The binder covers a largely hydrophobic, helical surface edged with polar and charged residues. That surface belongs to the target, ABC-three component system middle component 6 from Actinomycetes.

Target sequence: MRLMLLPTEEIDADQALLSVGATLISLLEAPATVSDLWERFRQHTRRTGCHARVTFDWFALALSMLFTLQVVRWNDDQELERCHAPA

Starting binder: SFKEELKEEFKEELRKAGLSEEEVESYGEGIEEAIDILKLAGMSEEEIRQAVAIMLRFAIALHQ

A model of the two together, with the target as the first chain:
Amino acid sequence: MRLMLLPTEEIDADQALLSVGATLISLLEAPATVSDLWERFRQHTRRTGCHARVTFDWFALALSMLFTLQVVRWNDDQELERCHAPA
Amino acid sequence: SFKEELKEEFKEELRKAGLSEEEVESYGEGIEEAIDILKLAGMSEEEIRQAVAIMLRFAIALHQ
């Protein structure tokens, strides 16, 4: 499988993805729709300079990683929220 | 269907890596939602396959 979505090298890409994912988790102290989370993320990058080149495709990939790892879920209002149960 | 086939491939790879059936089922639920997100983002089936391969590496790394 080719990695069209990754920046340069497999290891660098994995670290970048984890970093974006960690930032998204920090931005979910309150639940958010996908659009709300994307806007919070863009505001975060403008404020901090971190992740300045993260495209929406990378954001979506990081969000999908968080679902895969069971660290986010959908709530009853179709908002994203952090999972607090597991390990 | 594409999603169901890809989910089952993902789960089978987790079994090969030695994860328990409980872990496999949990990650399977996660990957199903992940694929839905990637579809909503407009990714092609090929791009989604590549993303799932990355997710597989992460899931395995957490248990190896």

This 64-residue minibinder lays its second helix against target S64, F67 and T68, and its third against target L17, L18, L61 and M65. All structures and outcomes here are a model's predictions, plausible but untested by experiment.

## Variant 1: F58->H and A59->V

In helix 3, F58 rests against target D14, L17, L18 and M65, while A59 grazes target L69. The takeaway for this pair is that predicted binding improves.

H58 keeps those contacts except L17, V59 brushes target T68 and L69, and binder I37 and M55 now meet target S64. A smaller, more polar ring may suit the acidic D14, though either swap could be responsible. Both carry forward in the running best.

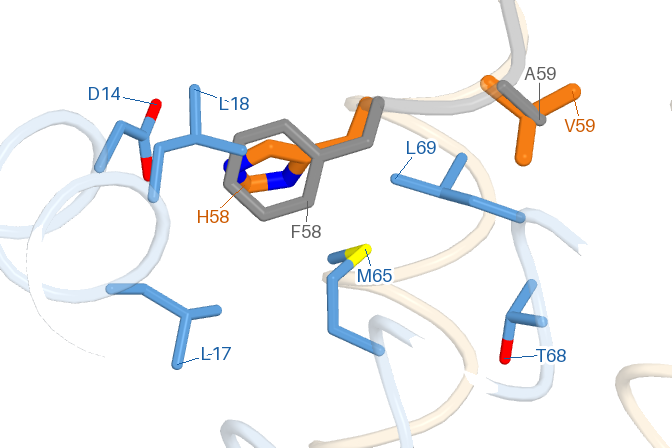
F58->H and A59->V beside target D14, L18, M65 and L69, with old side chains gray, new ones orange and target residues blue. Each close-up shows one of several predicted models, with close polar atoms joined by dashes; only those that persist from model to model count as bonds in the text.

## Variant 2: Y27->I and A41->Y

In helix 2, Y27 leans on target L69, and A41 skims target F56, D57 and A60. Judged against the running best, this variant's predicted hold is far looser.

The model finds no reliable placement for it. Tyrosine may be too bulky at position 41, or the ring at 27 may be missed.

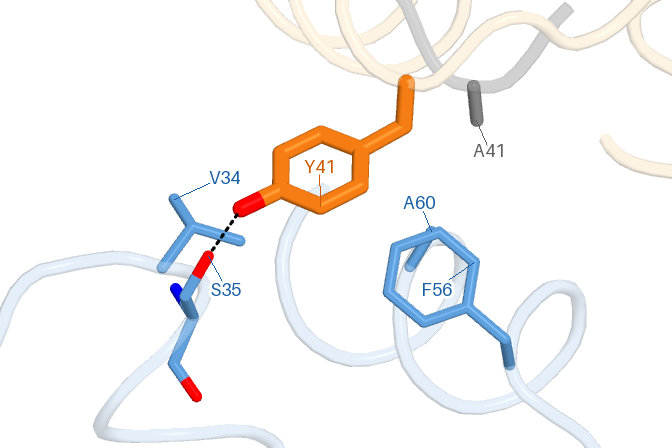
A41->Y near target V34, S35, F56 and A60.

## Variant 3: G30->S and E47->A

G30 in helix 2 lightly touches target F67, T68 and Q70, while E47 in helix 3 forms a salt bridge with target R2. Calculations indicate that these swaps strongly disfavor complex formation.

S30 meets T68 and hydrogen-bonds to Q70, but the salt bridge disappears and the binder shifts, parting its I37 from target W74 and its M55 from target L61. Serine may wedge open a close fit, and the lost charge pair may add to the cost.

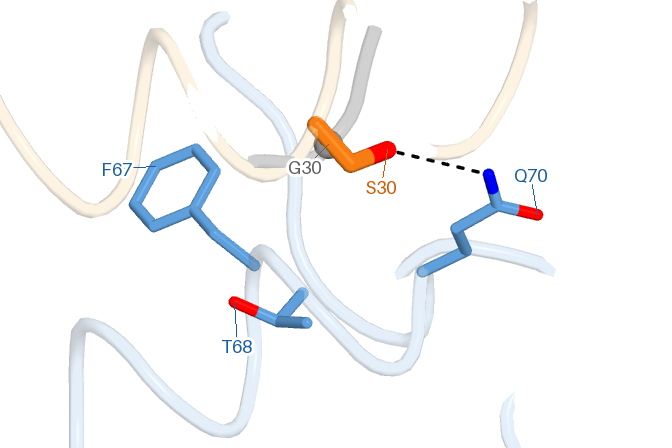
G30->S beside target F67, T68 and Q70.

## Variant 4: M55->L and H58->F

M55 in helix 3 nestles against target L61, S64 and M65, and H58 against target D14, L18 and M65. With both swaps in place, predicted binding falls sharply.

L55 keeps methionine's partners, whereas F58 trades D14 for target L69. The binder also loses its hydrogen bond to target W74 and its salt bridge to target R2. Suspicion falls on the returning phenylalanine, although its effect is not isolated.

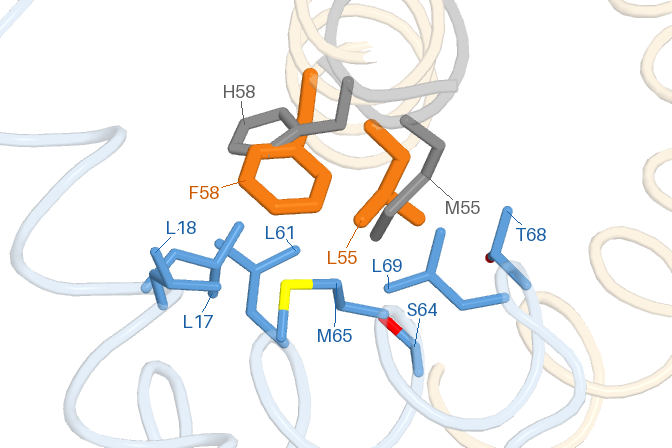
M55->L and H58->F among target L18, L61, S64, M65 and L69.

## Variant 5: I31->T and H58->W

I31 in helix 2 presses on target T68, and H58 on target D14, L18 and M65. If these swaps are made, binding is predicted to be much poorer.

T31 scarcely reaches T68, and W58 exchanges L18 for target L17. Binder E47 loses target R2, and binder M55 loses target L61. Threonine probably leaves a gap, while the large indole may displace helix 3.

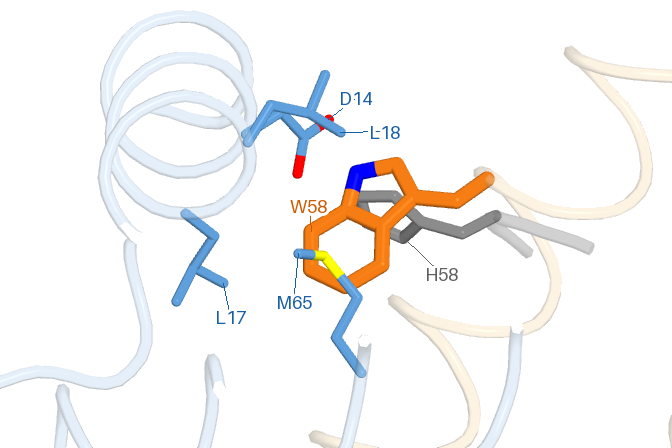
H58->W beside target D14, L17, L18 and M65.

## Variant 6: E47->D and I54->F

In helix 3, E47 pairs with target R2, and I54 just reaches target L17. If these swaps go ahead, the running best is expected to remain the better binder.

F54 settles against target D14 and L17, but D47 has no lasting partner and binder M55 loses target L61. Aspartate keeps the charge yet may be too short to reach R2.

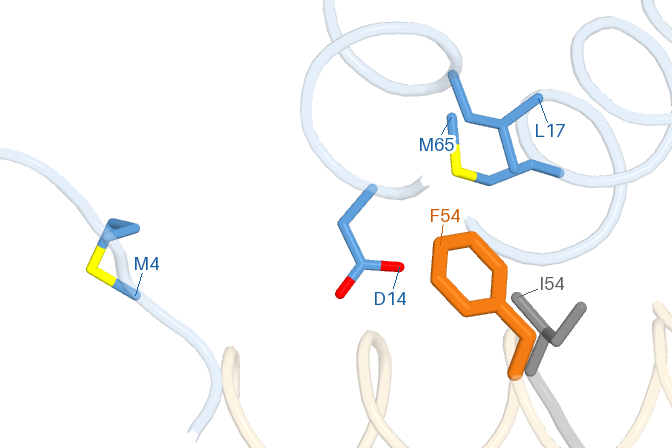
I54->F near target M4, D14, L17 and M65.

## Variant 7: E33->I and L62->N

E33 in helix 2 lies against target F67 and hydrogen-bonds to target W74, while L62 in helix 3 grazes target L69. The takeaway here is that predicted binding deteriorates greatly.

No dependable pose emerges. Isoleucine's side chain cannot make the hydrogen bond, and polar asparagine may be a poor neighbor for a leucine.

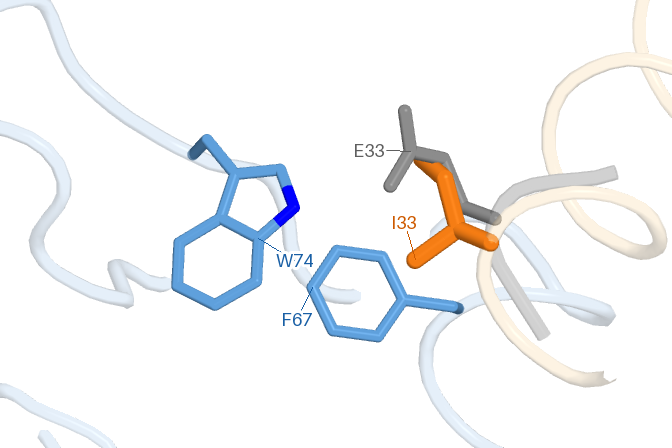
E33->I beside target F67 and W74.

## Variant 8: L38->Y and H58->Y

L38 in helix 2 sits on target L61 and S64, and H58 on target D14, L18 and M65. Compared with the running best, this variant's modelled grip is far looser.

Its position on the target is uncertain. Both swaps add bulk where the proteins already meet, so crowding is a plausible cause.

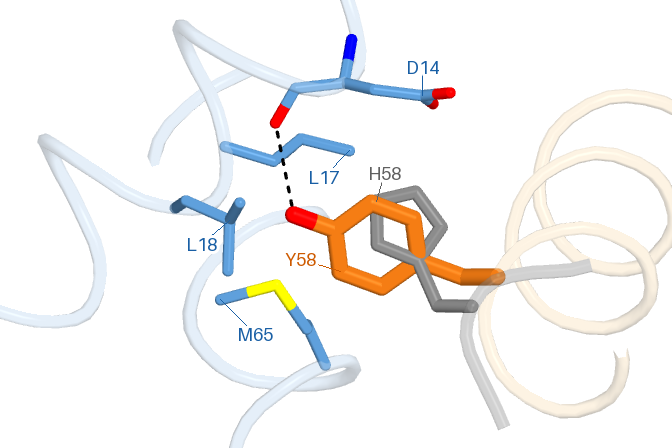
H58->Y beside target D14, L17, L18 and M65.

## Variant 9: M55->R and R57->N

In helix 3, M55 contacts target L61, S64 and M65, and R57 forms a salt bridge with target D14. Calculations indicate that this pair heavily disfavors the complex.

The new contacts cannot be read with confidence. Arginine would bring a charge into a mostly nonpolar site, while asparagine would give up the salt bridge.

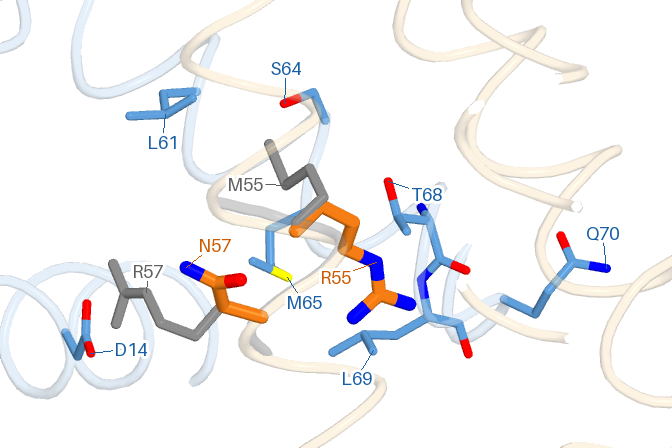
M55->R and R57->N, laid onto the earlier design's pose, near target D14, L61, S64 and M65.

## Variant 10: E47->F and I54->G

E47 pairs with target R2, and I54 brushes target L17. With these swaps in place, computed binding drops steeply.

The model cannot place this binder reliably. Phenylalanine cannot form a salt bridge, and glycine may both loosen helix 3 and remove useful hydrophobic surface.

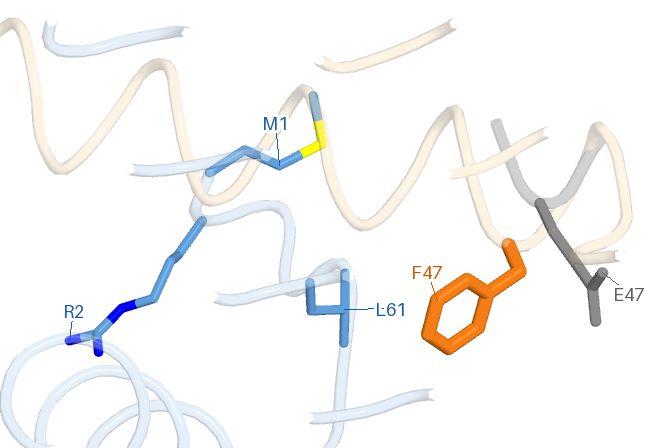
E47->F near target M1, R2 and L61.

## Variant 11: R57->G and L62->H

R57 pairs with target D14, and L62 lightly touches target L69. If both are swapped, binding is expected to be far poorer.

There is no trustworthy pose to inspect. The lost charge pair, a more flexible helix or a polar ring beside L69 could each contribute.

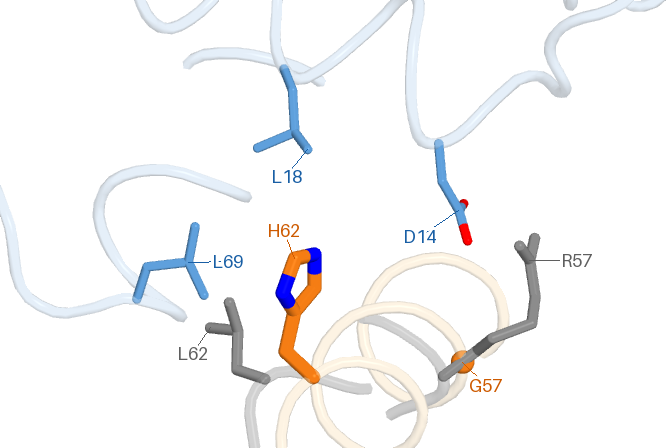
R57->G and L62->H near target D14, L18 and L69.

## Variant 12: E33->M and A34->L

In helix 2, E33 engages target F67 and W74, and A34 sits against target S64. If these swaps go ahead, the running best is predicted to stay far ahead as a binder.

The variant finds no convincing fit. Leucine may be too large for the space over S64, and methionine would forgo the hydrogen bond to W74.

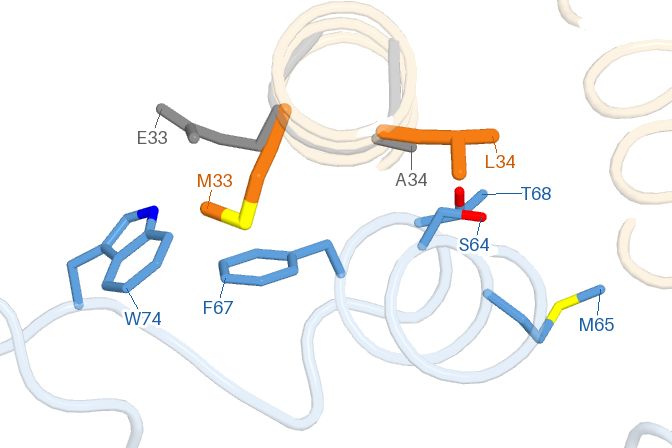
E33->M and A34->L, laid onto the earlier design's pose, near target S64, F67 and W74.

## Variant 13: A34->G and M55->L

A34 touches target S64, and M55 touches target L61, S64 and M65. The takeaway for these swaps is that modelled binding improves.

The G34 backbone hydrogen-bonds to S64, and L55 keeps methionine's partners. Binder I54 gains target L61, and binder H58 gains target L17 and a hydrogen bond to the target D14 backbone, though binder I37 leaves S64. Removing a methyl group probably lets the helices approach more closely. Since L55 also appears in variant 4, glycine is the likelier, though unproven, contributor. Both swaps join the running best.

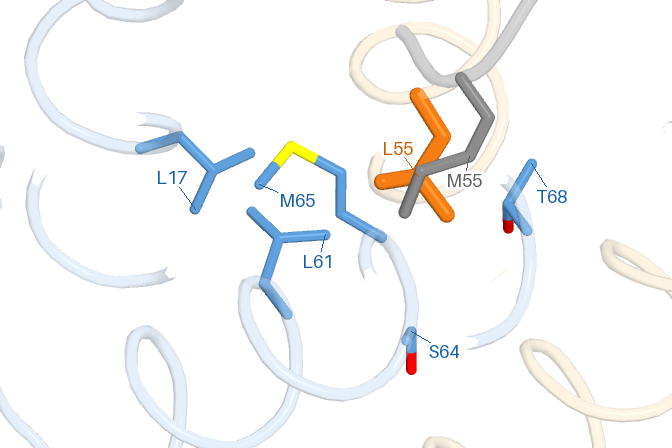
M55->L among target L17, L61, S64, M65 and T68.

## Variant 14: E33->K and A51->G

E33 rests on target F67 and hydrogen-bonds to target W74, while A51 in helix 3 skims target L3 and L61. Judged against the running best, this variant's predicted hold is firmer.

K33 keeps F67 without the W74 bond, and G51 grazes L61. Binder S26 gains a backbone hydrogen bond to target Q70, while binder H58 loses target D14. These contacts do not clearly explain the gain, but they suggest that the W74 bond is dispensable. Both swaps carry forward.

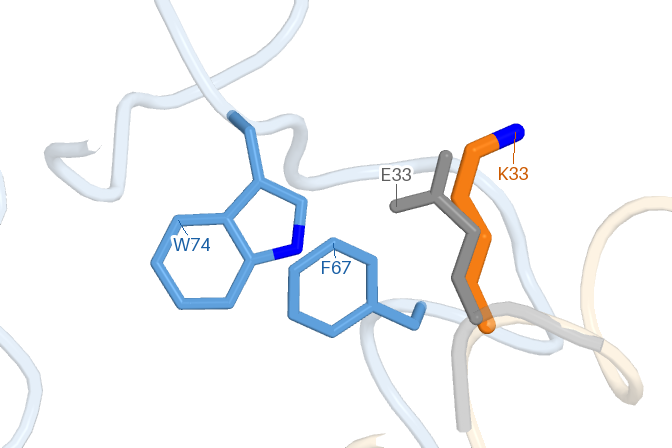
E33->K beside target F67 and W74.

## Variant 15: K33->R and S44->K

K33 lies along target F67, and S44, in a binder loop, has no regular target partner. Calculations indicate that this pair is roughly neutral toward complex formation.

R33 keeps F67, and K44 finds no steady contact. Arginine and lysine probably offer the ring similar hydrocarbon stems. The running best stays unchanged.

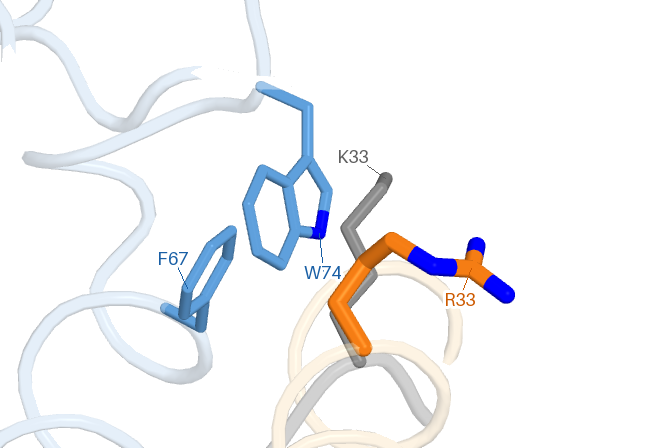
K33->R beside target F67 and W74.

## Variant 16: Y27->E and E47->W

Y27 covers target T68 and L69, and E47 pairs with target R2. With both swaps in place, predicted binding falls a long way.

E27 only brushes T68. W47 meets target L6, D57 and L61, and binder L40 reaches target W74, but these gains apparently cannot repay the lost tyrosine packing and salt bridge.

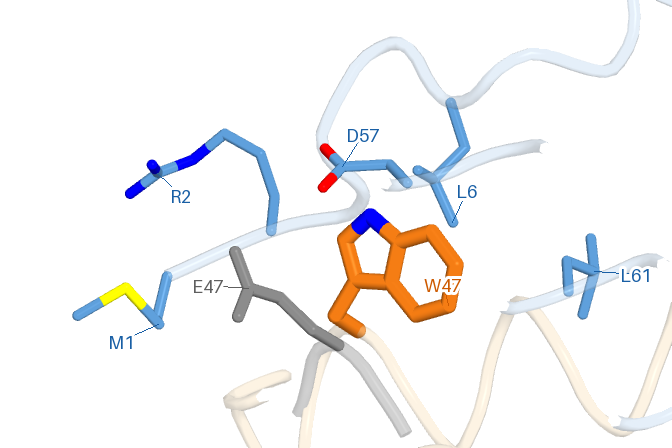
E47->W among target R2, L6, D57 and L61.

## What this target wants

The best design is variant 14, predicted to bind far better than the start. It carries E33->K, A34->G, A51->G, M55->L, F58->H and A59->V.

Final sequence: SFKEELKEEFKEELRKAGLSEEEVESYGEGIEKGIDILKLAGMSEEEIRQGVAILLRHVIALHQ

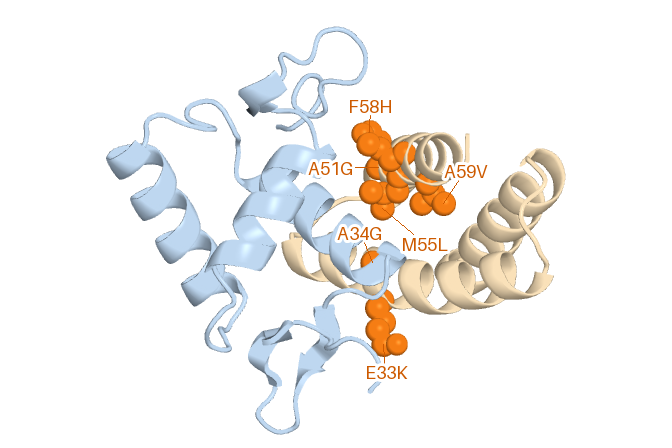
The final complex, with the target pale blue, the binder pale orange and side chains that differ from the start as orange spheres.

The predictions favor a close hydrophobic fit along the target's helical surface. In binder helix 2, Y27 and I31 cover target T68, I37 meets target L63, F67 and W74, and L38 meets target A60, L61 and S64. Small residues appear to suit binder positions 30, 34 and 41, with G34 bonding to target S64 through its backbone. Lysine or arginine at binder position 33 can lie along target F67.

In helix 3, the predictions favor nonpolar I54 and L55 against target L61, L62 against target L69, and histidine at 58 against target L17, L18 and M65. Polar links complete the interface, from binder S26 to target Q70 and from binder E47 to target R2.

The predictions disfavor larger rings at binder position 58, added bulk at 34, 38 or 41, charge at 27 or 55, polar residues at 31 or 62, and replacing E47 or R57. Because every variant pairs two swaps, each of these single-position preferences remains an inference.